# Nanobody mutations against the EthD protein

The target was ethyl tert-butyl ether degradation protein EthD, from Alphaproteobacteria.

Target sequence: MPMPRFKMLVFSEPFEGREEDFNTWYTGRHLDDICALPGFSGAQRFKLHSVSMGKTLNKYLAIYDLEHDDPDWVVENMFAHRDTAAMPIDPAFNLDATTVMVYEELTPPVTAKS

Starting nanobody, numbered sequentially along the chain: QVQLVESGGGLVQPGGSLRLSCAASGSISELSLMGWYRQAPGEQRESVASMTGDGQIIYADSVKGRFTISRDNAKNTVALQMNSLKPEDTAVYYCHALRKVNRQYQFYWGQGTQVTVSS

Computed backbone of the complex, before any changes:
Amino acid sequence: MPMPRFKMLVFSEPFEGREEDFNTWYTGRHLDDICALPGFSGAQRFKLHSVSMGKTLNKYLAIYDLEHDDPDWVVENMFAHRDTAAMPIDPAFNLDATTVMVYEELTPPVTAKS
Amino acid sequence: QVQLVESGGGLVQPGGSLRLSCAASGSISELSLMGWYRQAPGEQRESVASMTGDGQIIYADSVKGRFTISRDNAKNTVALQMNSLKPEDTAVYYCHALRKVNRQYQFYWGQGTQVTVSS
Repeated sequence: MPMPRFKMLVFSEPFEGREEDFNTWYTGRHLDDICALPGFSGAQRFKLHSVSMGKTLNKYLAIYDLEHDDPDWVVENMFAHRDTAAMPIDPAFNLDATTVMVYEELTPPVTAKS
Repeated sequence: QVQLVESGGGLVQPGGSLRLSCAASGSISELSLMGWYRQAPGEQRESVASMTGDGQIIYADSVKGRFTISRDNAKNTVALQMNSLKPEDTAVYYCHALRKVNRQYQFYWGQGTQVTVSS
């Protein structure tokens, strides 16, 4: 039986003046640190390109693939490891400006035909 | 809103013990993870001990065997028993908690309590 699949979306931004440190830490280790934990199967980072409609969004987005029948446990376990030696958090990371959401996959991926 | 209030910090000699307590109040349904961080001057903060809603416990390696986290879910309190204290345990200790509301995760922090281990 395939496990349920989810995406964890992390919208975030650095403190003012700390963008380089933020990106160096995030890309250099943070995605790998999270993906070493049970229930995560991949991750990718994105930078805001444009906003067509809506309110202000965070400048950065990380999308993590989750495969687990209890995604709330996966996320809680991740937060329990935060700021340990296994998952240091750079001081440039502005936690107060961060939103973490989990979406259940509703469909398989659809690809464009060539 | 959730408020976290720490107590129990103070000055103690090396080898001594202290017990920290943290009480959560406000909109406390849906609290899950609770625990303790610390930060010494000039150092990055670190997670000291955490307990998930289902009772899983994670300790920093430097405190394992000396510190014990406990939690009273009926009172929404978390405590940290600190034994065999060392000068390197000197720090401000912060209570923290995680709440999930409307598919969003929210973190709450206390104001901190000073622990000083010195002869």

All structures and effects on binding reported here were computed, and none was measured.

Design 1. With methionine in place of Phe107, in the nanobody's CDR3, predicted binding was essentially unchanged. The phenylalanine had packed against the target's Phe79 and Arg82, whereas methionine kept only the Phe79 contact. A flexible, nonpolar side chain apparently could stand in for the ring. The starting sequence remained the reference.

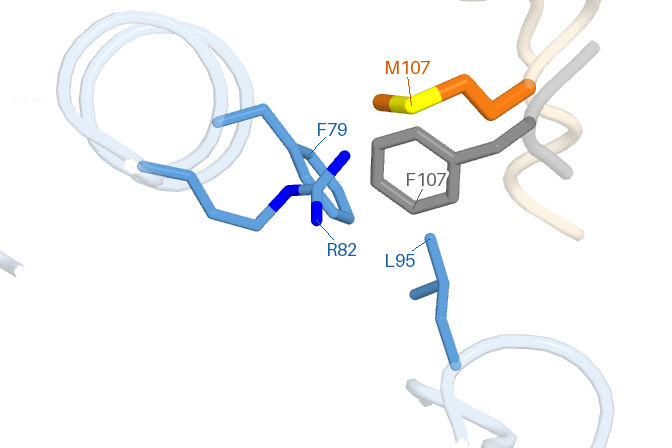
Methionine (orange) in place of Phe107 (gray), with the target's Phe79, Arg82 and Leu95 in blue. Each close-up shows one of several predicted models, with close polar atoms joined by dashes; the text counts only contacts that most of the models share.

Design 2. Leucine in place of Thr52, in CDR2, was predicted to strengthen binding. Threonine had packed only against the target's Glu76, but leucine also reached Trp73 and Asn77. The larger, nonpolar side chain probably covered more of this helical surface, where a tryptophan ring offers a natural hydrophobic partner. This design became the reference.

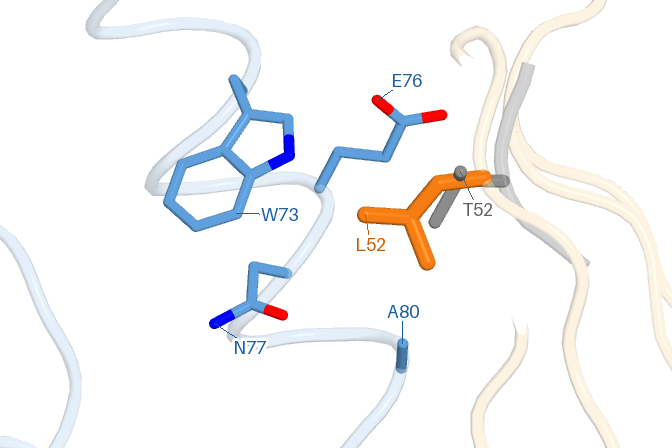
Leucine in place of Thr52, with the target's Trp73, Glu76, Asn77 and Ala80.

Design 3. With threonine in place of Gln56, also in CDR2, the modelled interface improved. Both side chains only grazed the target's Trp73 and Asn77, and the changes lay elsewhere. The nanobody's Tyr105 gained hydrogen bonds to the target's Glu76 and Asp72 backbone and packed against Glu76. Meanwhile, the nanobody's Leu33 and Gly53 lost their backbone hydrogen bonds to Glu76, and Leu33 no longer packed against it. The benefit may have come from a shift in how the loops sat, since local contacts did not explain it. Thr56 joined Leu52 in the reference.

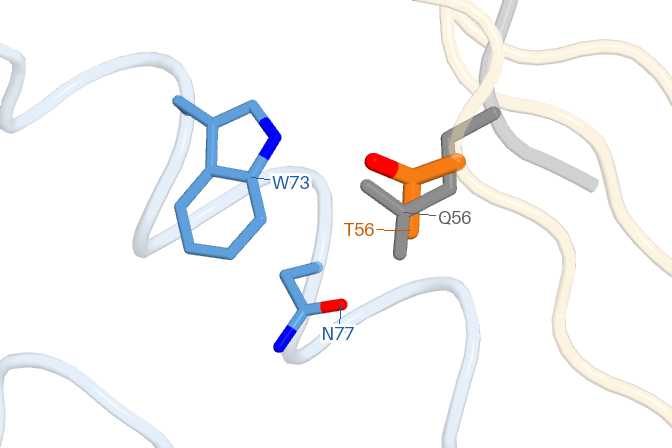
Threonine in place of Gln56, with the target's Trp73 and Asn77.

Design 4. Arginine in place of each of Ser32 (CDR1), Asn102 and Tyr105 (both CDR3) gave a predicted gain. Ser32 had hardly met the target's Glu76, whereas Arg32 packed against it and formed a salt bridge. Arg105 gave up the tyrosine's hydrogen bonds and its contact with the target's Phe79, but formed salt bridges with Asp72 and Glu76 and packed against Val75 and Glu76. Position 102 made no stable contact before or after. Positive charge plausibly suited the acidic face of this helix, although the combined change could not assign credit to any one mutation. All three were carried into the new reference.

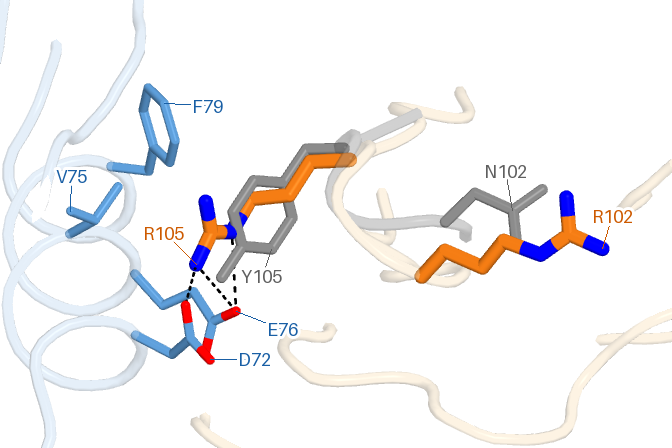
Arginine in place of Tyr105 and Asn102, with the target's Asp72, Val75, Glu76 and Phe79.

Design 5. Leucine in place of Lys100, arginine in place of Gln104 and tyrosine in place of Gln106, all in CDR3, left the modelled interaction about as strong as before. Leu100 still packed against the target's Asp72 but could not keep the lysine's salt bridge. Positions 104 and 106 had no lasting target contact in either form. The nanobody's Arg105 gained a hydrogen bond to the Asp72 backbone, which may have offset the missing charge pair. The reference was retained.

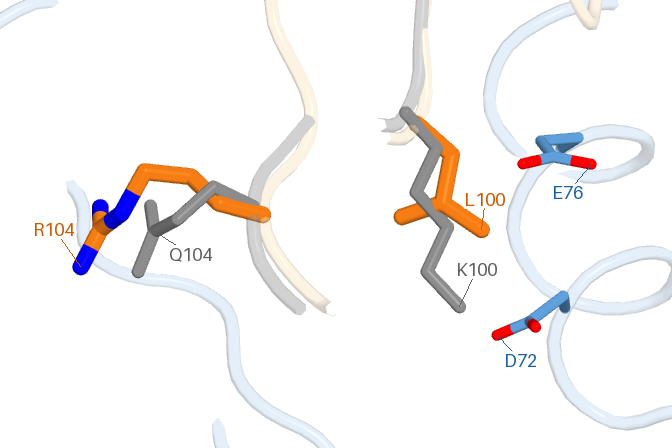
Leucine in place of Lys100 and arginine in place of Gln104, with the target's Asp72 and Glu76.

Design 6. Valine in place of Ile28, in CDR1, had no appreciable effect on predicted binding. Neither residue made stable contact with the target, so shortening this side chain probably removed nothing the interface used. The mutation was not kept.

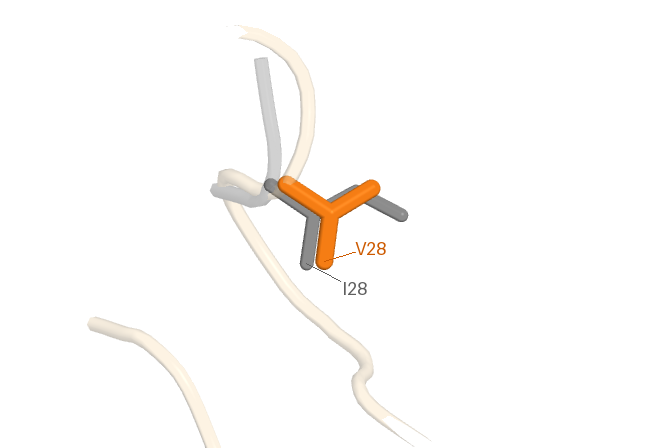
Valine in place of Ile28, with no target residue near enough to be drawn.

Design 7. With tryptophan in place of Arg32, methionine in place of Leu33 and histidine in place of Arg105, the modelled interface deteriorated sharply. Trp32 packed against the target's Asp72 and Glu76, and Met33 added Glu76 and Phe79 to the leucine's contact with Ala80. However, the salt bridges from positions 32 and 105 disappeared, and the shorter, largely neutral His105 touched only Val75. The nanobody's Gly53 regained its backbone hydrogen bond to Glu76, while its Arg45 came close to the target's like-charged Arg82. Added packing seemingly could not replace the lost charge pairing, though the mutations were not separated. The reference stood.

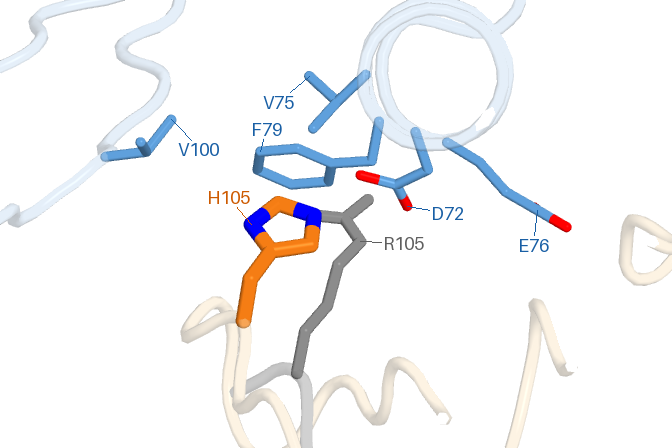
Histidine in place of Arg105, with the target's Asp72, Val75, Glu76, Phe79 and Val100.

Design 8. Glutamate in place of Arg99, in CDR3, produced neither a predicted gain nor a predicted loss. Neither side chain engaged the target steadily, which may explain why reversing the charge was tolerated. Nearby packing shifted: the nanobody's Leu33 gained the target's Phe79, Arg105 traded Val75 for Asp72, and Leu98 and Lys100 stopped packing against Glu76 and Asp72, respectively. The reference kept Arg99.

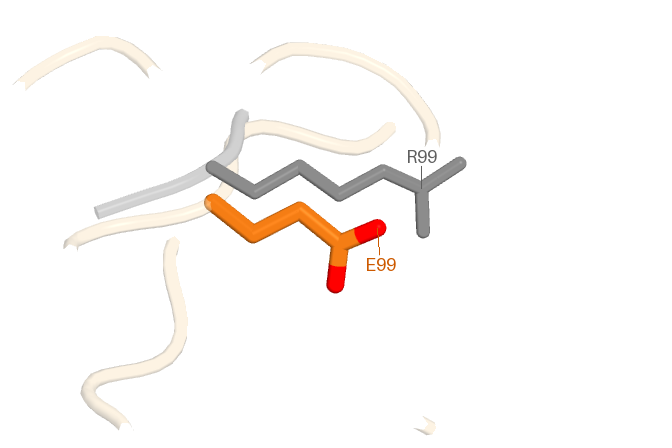
Glutamate in place of Arg99, with no target residue within drawing range.

Design 9. Asparagine in place of Phe107 was predicted to diminish binding greatly. In the reference, the phenylalanine lay against the target's Phe79. The variant could not be placed reliably on the target, so its contacts were unknown. Given the earlier tolerance of methionine, a short, polar amide was probably a poor partner for that aromatic ring. Phe107 was retained.

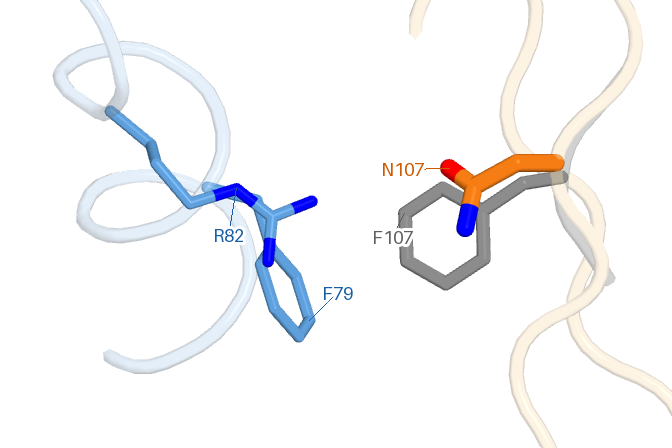
Asparagine in place of Phe107, laid onto the reference pose, with the target's Phe79 and Arg82.

Design 10. Lysine in place of Phe107 led to a large predicted loss, again without a trustworthy model of the complex. Lysine resembles methionine in length and flexibility but ends in a positive charge. That charge would likely be unwelcome at the nonpolar contact with the target's Phe79, particularly with its Arg82 nearby. The reference did not change.

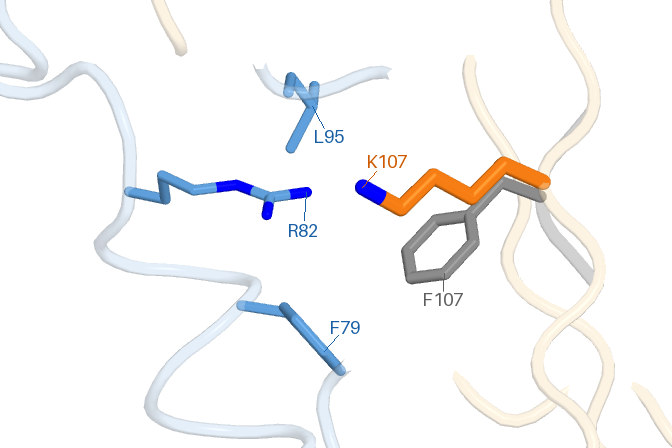
Lysine in place of Phe107, laid onto the reference pose, with the target's Phe79, Arg82 and Leu95.

Design 11. With threonine in place of Ser50 (CDR2), serine in place of Lys100 and leucine in place of Phe107, the modelled interaction became much weaker. Thr50 packed against the target's Ala80 as serine had. Ser100 lost both the packing and the salt bridge with Asp72, and Leu107 no longer held Phe79. The nanobody's Arg105 picked up Phe79 but lost its packing and salt bridge with Glu76, which Leu98 also left. These losses on both the acidic and aromatic surfaces may have compounded one another. None of the mutations was kept.

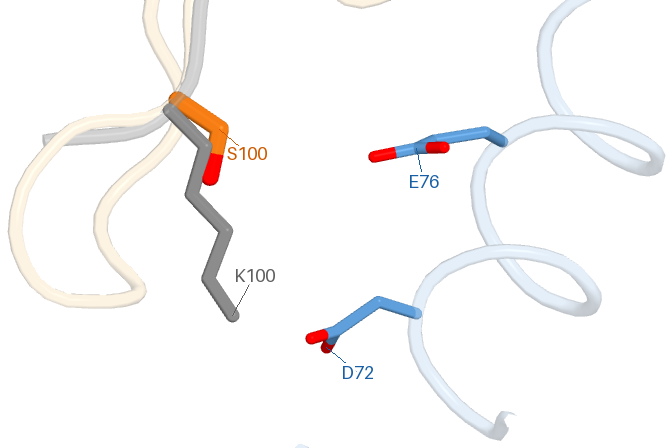
Serine in place of Lys100, with the target's Asp72 and Glu76.

Design 12. Phenylalanine in place of Leu33, in CDR1, left predicted binding about level with the reference. The ring kept the contact with the target's Ala80 and extended to Glu76 and Phe79. At the same time, the nanobody's Ser50, Leu52 and Leu98 lost their packing against Ala80, Glu76 and Phe79, respectively. The larger residue thus appeared to take over its neighbours' contacts with little net benefit. Leu33 stayed.

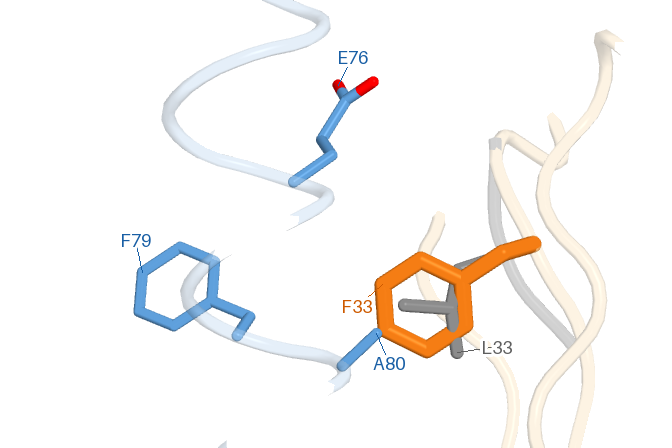
Phenylalanine in place of Leu33, with the target's Glu76, Phe79 and Ala80.

Design 13. Isoleucine in place of Arg32 was predicted to weaken binding substantially. It still packed against the target's Glu76 but formed no salt bridge. The nanobody's Leu98 and Arg105 also stopped packing against Glu76, as did Lys100 against Asp72, while Arg105 gained Phe79 and Phe107 gained Arg82. As a single mutation, it suggested that the reference relied on Arg32 to pair with Glu76, and perhaps to position CDR3. Arg32 was retained.

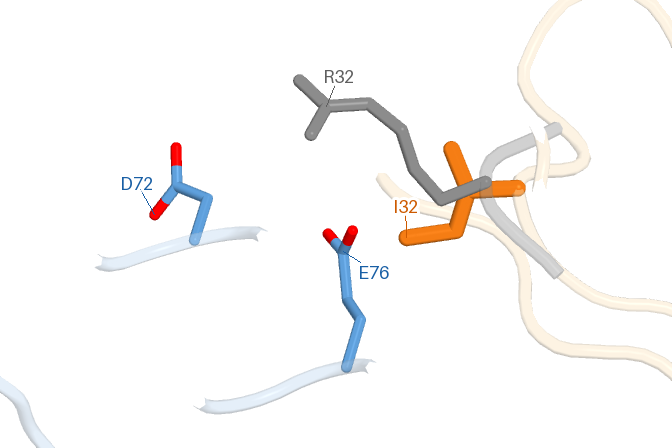
Isoleucine in place of Arg32, with the target's Asp72 and Glu76.

Design 14. With glycine in place of Leu52, valine in place of Ile58 (CDR2) and methionine in place of Leu98 (CDR3), the modelled interface deteriorated severely. No dependable pose was obtained. In the reference, Leu52 had covered the target's Trp73, Glu76 and Asn77, Ile58 had met Ala80 and His81, and Leu98 had met Glu76 and Phe79. Removing the side chain at position 52 was a plausible cause given design 2, but the other mutations could have contributed. The reference was kept.

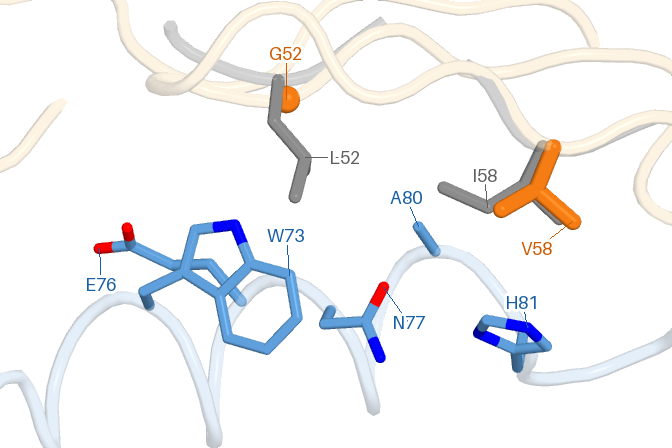
Valine in place of Ile58 and glycine in place of Leu52, laid onto the reference pose, with the target's Trp73, Glu76, Asn77, Ala80 and His81.

Design 15. Serine in place of Arg105 was predicted to diminish binding. The arginine had formed salt bridges with the target's Asp72 and Glu76 and packed against Val75 and Glu76, whereas serine made no stable contact. It probably lacked both the reach and the charge that this site favored, and it was not carried forward.

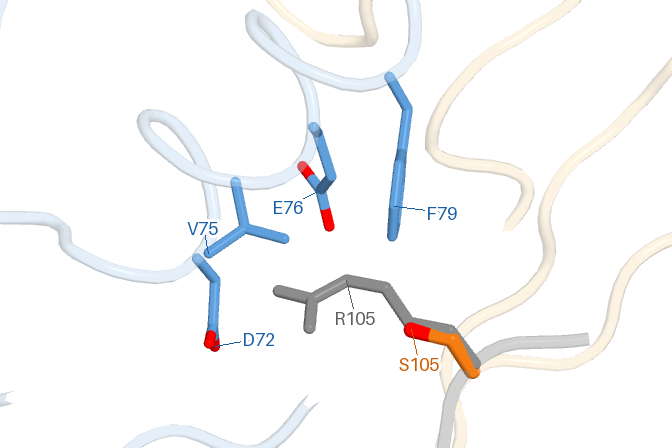
Serine in place of Arg105, with the target's Asp72, Val75, Glu76 and Phe79.

Design 16. Tryptophan in place of Ser50, leucine in place of Ile58 and tyrosine in place of Phe107 together gave a large predicted loss. The variant had no reliable pose, so its contacts could not be compared. Tryptophan may have been too bulky where the small serine met the target's Ala80, and the tyrosine hydroxyl may have disturbed packing against Phe79. Neither possibility was tested alone, and the reference remained as it was.

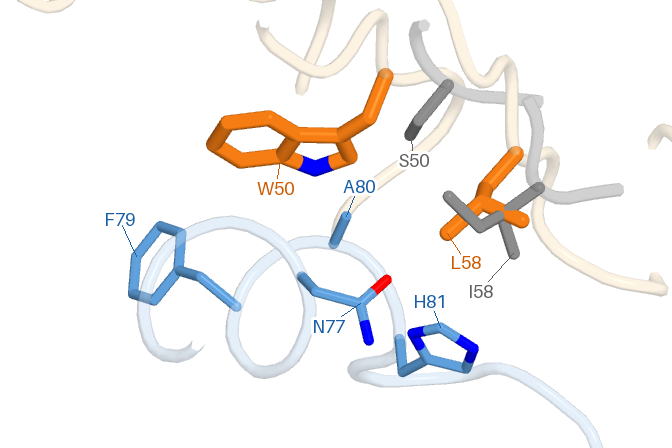
Leucine in place of Ile58 and tryptophan in place of Ser50, with the target's Asn77, Phe79, Ala80 and His81.

Design 17. With lysine in place of Arg105, the modelled interaction held steady. Lysine preserved the salt bridges with the target's Asp72 and Glu76, although its packing moved from Val75 and Glu76 to Asp72. Elsewhere, the nanobody's Leu33 gained Phe79 and Leu98 lost Glu76. Taken with the serine result, this suggested that a long, positively charged side chain mattered more than arginine specifically. The reference kept Arg105.

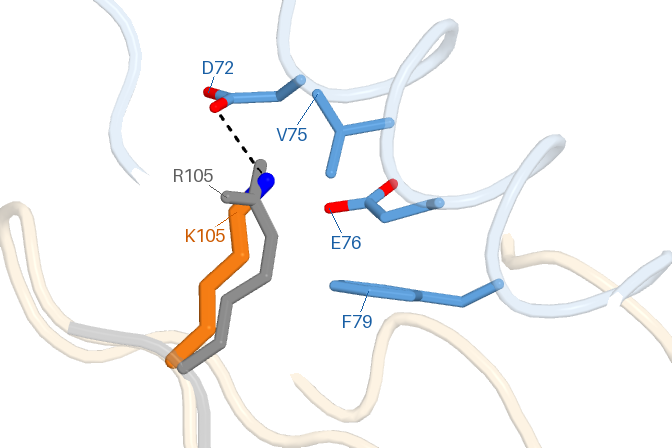
Lysine in place of Arg105, with the target's Asp72, Val75, Glu76 and Phe79.

Design 18. Alanine in place of Ile58 made little difference to predicted binding. The smaller residue still packed against the target's Ala80 and His81, and the nanobody's Leu33 gained contact with Phe79. The extra bulk of isoleucine therefore seemed dispensable, but the mutation offered no advantage and was not adopted.

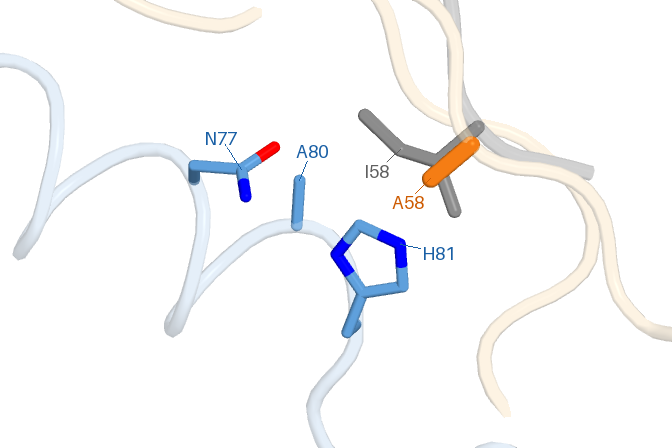
Alanine in place of Ile58, with the target's Asn77, Ala80 and His81.

The best design overall was design 4, which carried Arg32, Leu52, Thr56, Arg102 and Arg105. Its interface was modelled with confidence, and it was predicted to bind much more strongly than the starting nanobody.

Final sequence: QVQLVESGGGLVQPGGSLRLSCAASGSISELRLMGWYRQAPGEQRESVASMLGDGTIIYADSVKGRFTISRDNAKNTVALQMNSLKPEDTAVYYCHALRKVRRQRQFYWGQGTQVTVSS

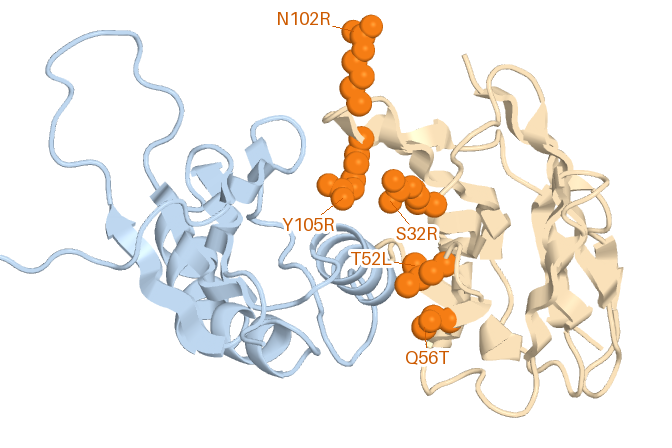
The final complex, with the target in pale blue, the nanobody in pale orange and the side chains that differ from the start as orange spheres.

The predictions favored a nanobody that met the target's Asp72 and Glu76 with long, positively charged side chains, namely arginine at position 32 and arginine or lysine at 105. The nanobody's Lys100 also paired with Asp72, although leucine was tolerated there in one combination. Beside these charges, the models favored nonpolar packing: leucine at 52 against the target's Trp73, Glu76 and Asn77, and phenylalanine at 107 against Phe79, where methionine had also served in the starting design. Threonine was preferred to glutamine at 56, apparently through an indirect effect.

Other contacts supported the final model but were never mutated singly. The nanobody's Leu98 packed against the target's Glu76 and Phe79, Ser50 packed against Ala80, and Asp54 hydrogen-bonded to Trp73. In the framework, Tyr37 and Ser47 held the target's Asp83, and Gln44 met Ile89 and Pro91. Nanobody positions 28, 33, 58 and 99 tolerated the single mutations tried without a predicted gain. The predictions argued against removing the positive charge at 32 or 105 and against polar or charged residues at 107. Less certainly, they also disfavored glycine at 52 and a bulky residue at 50.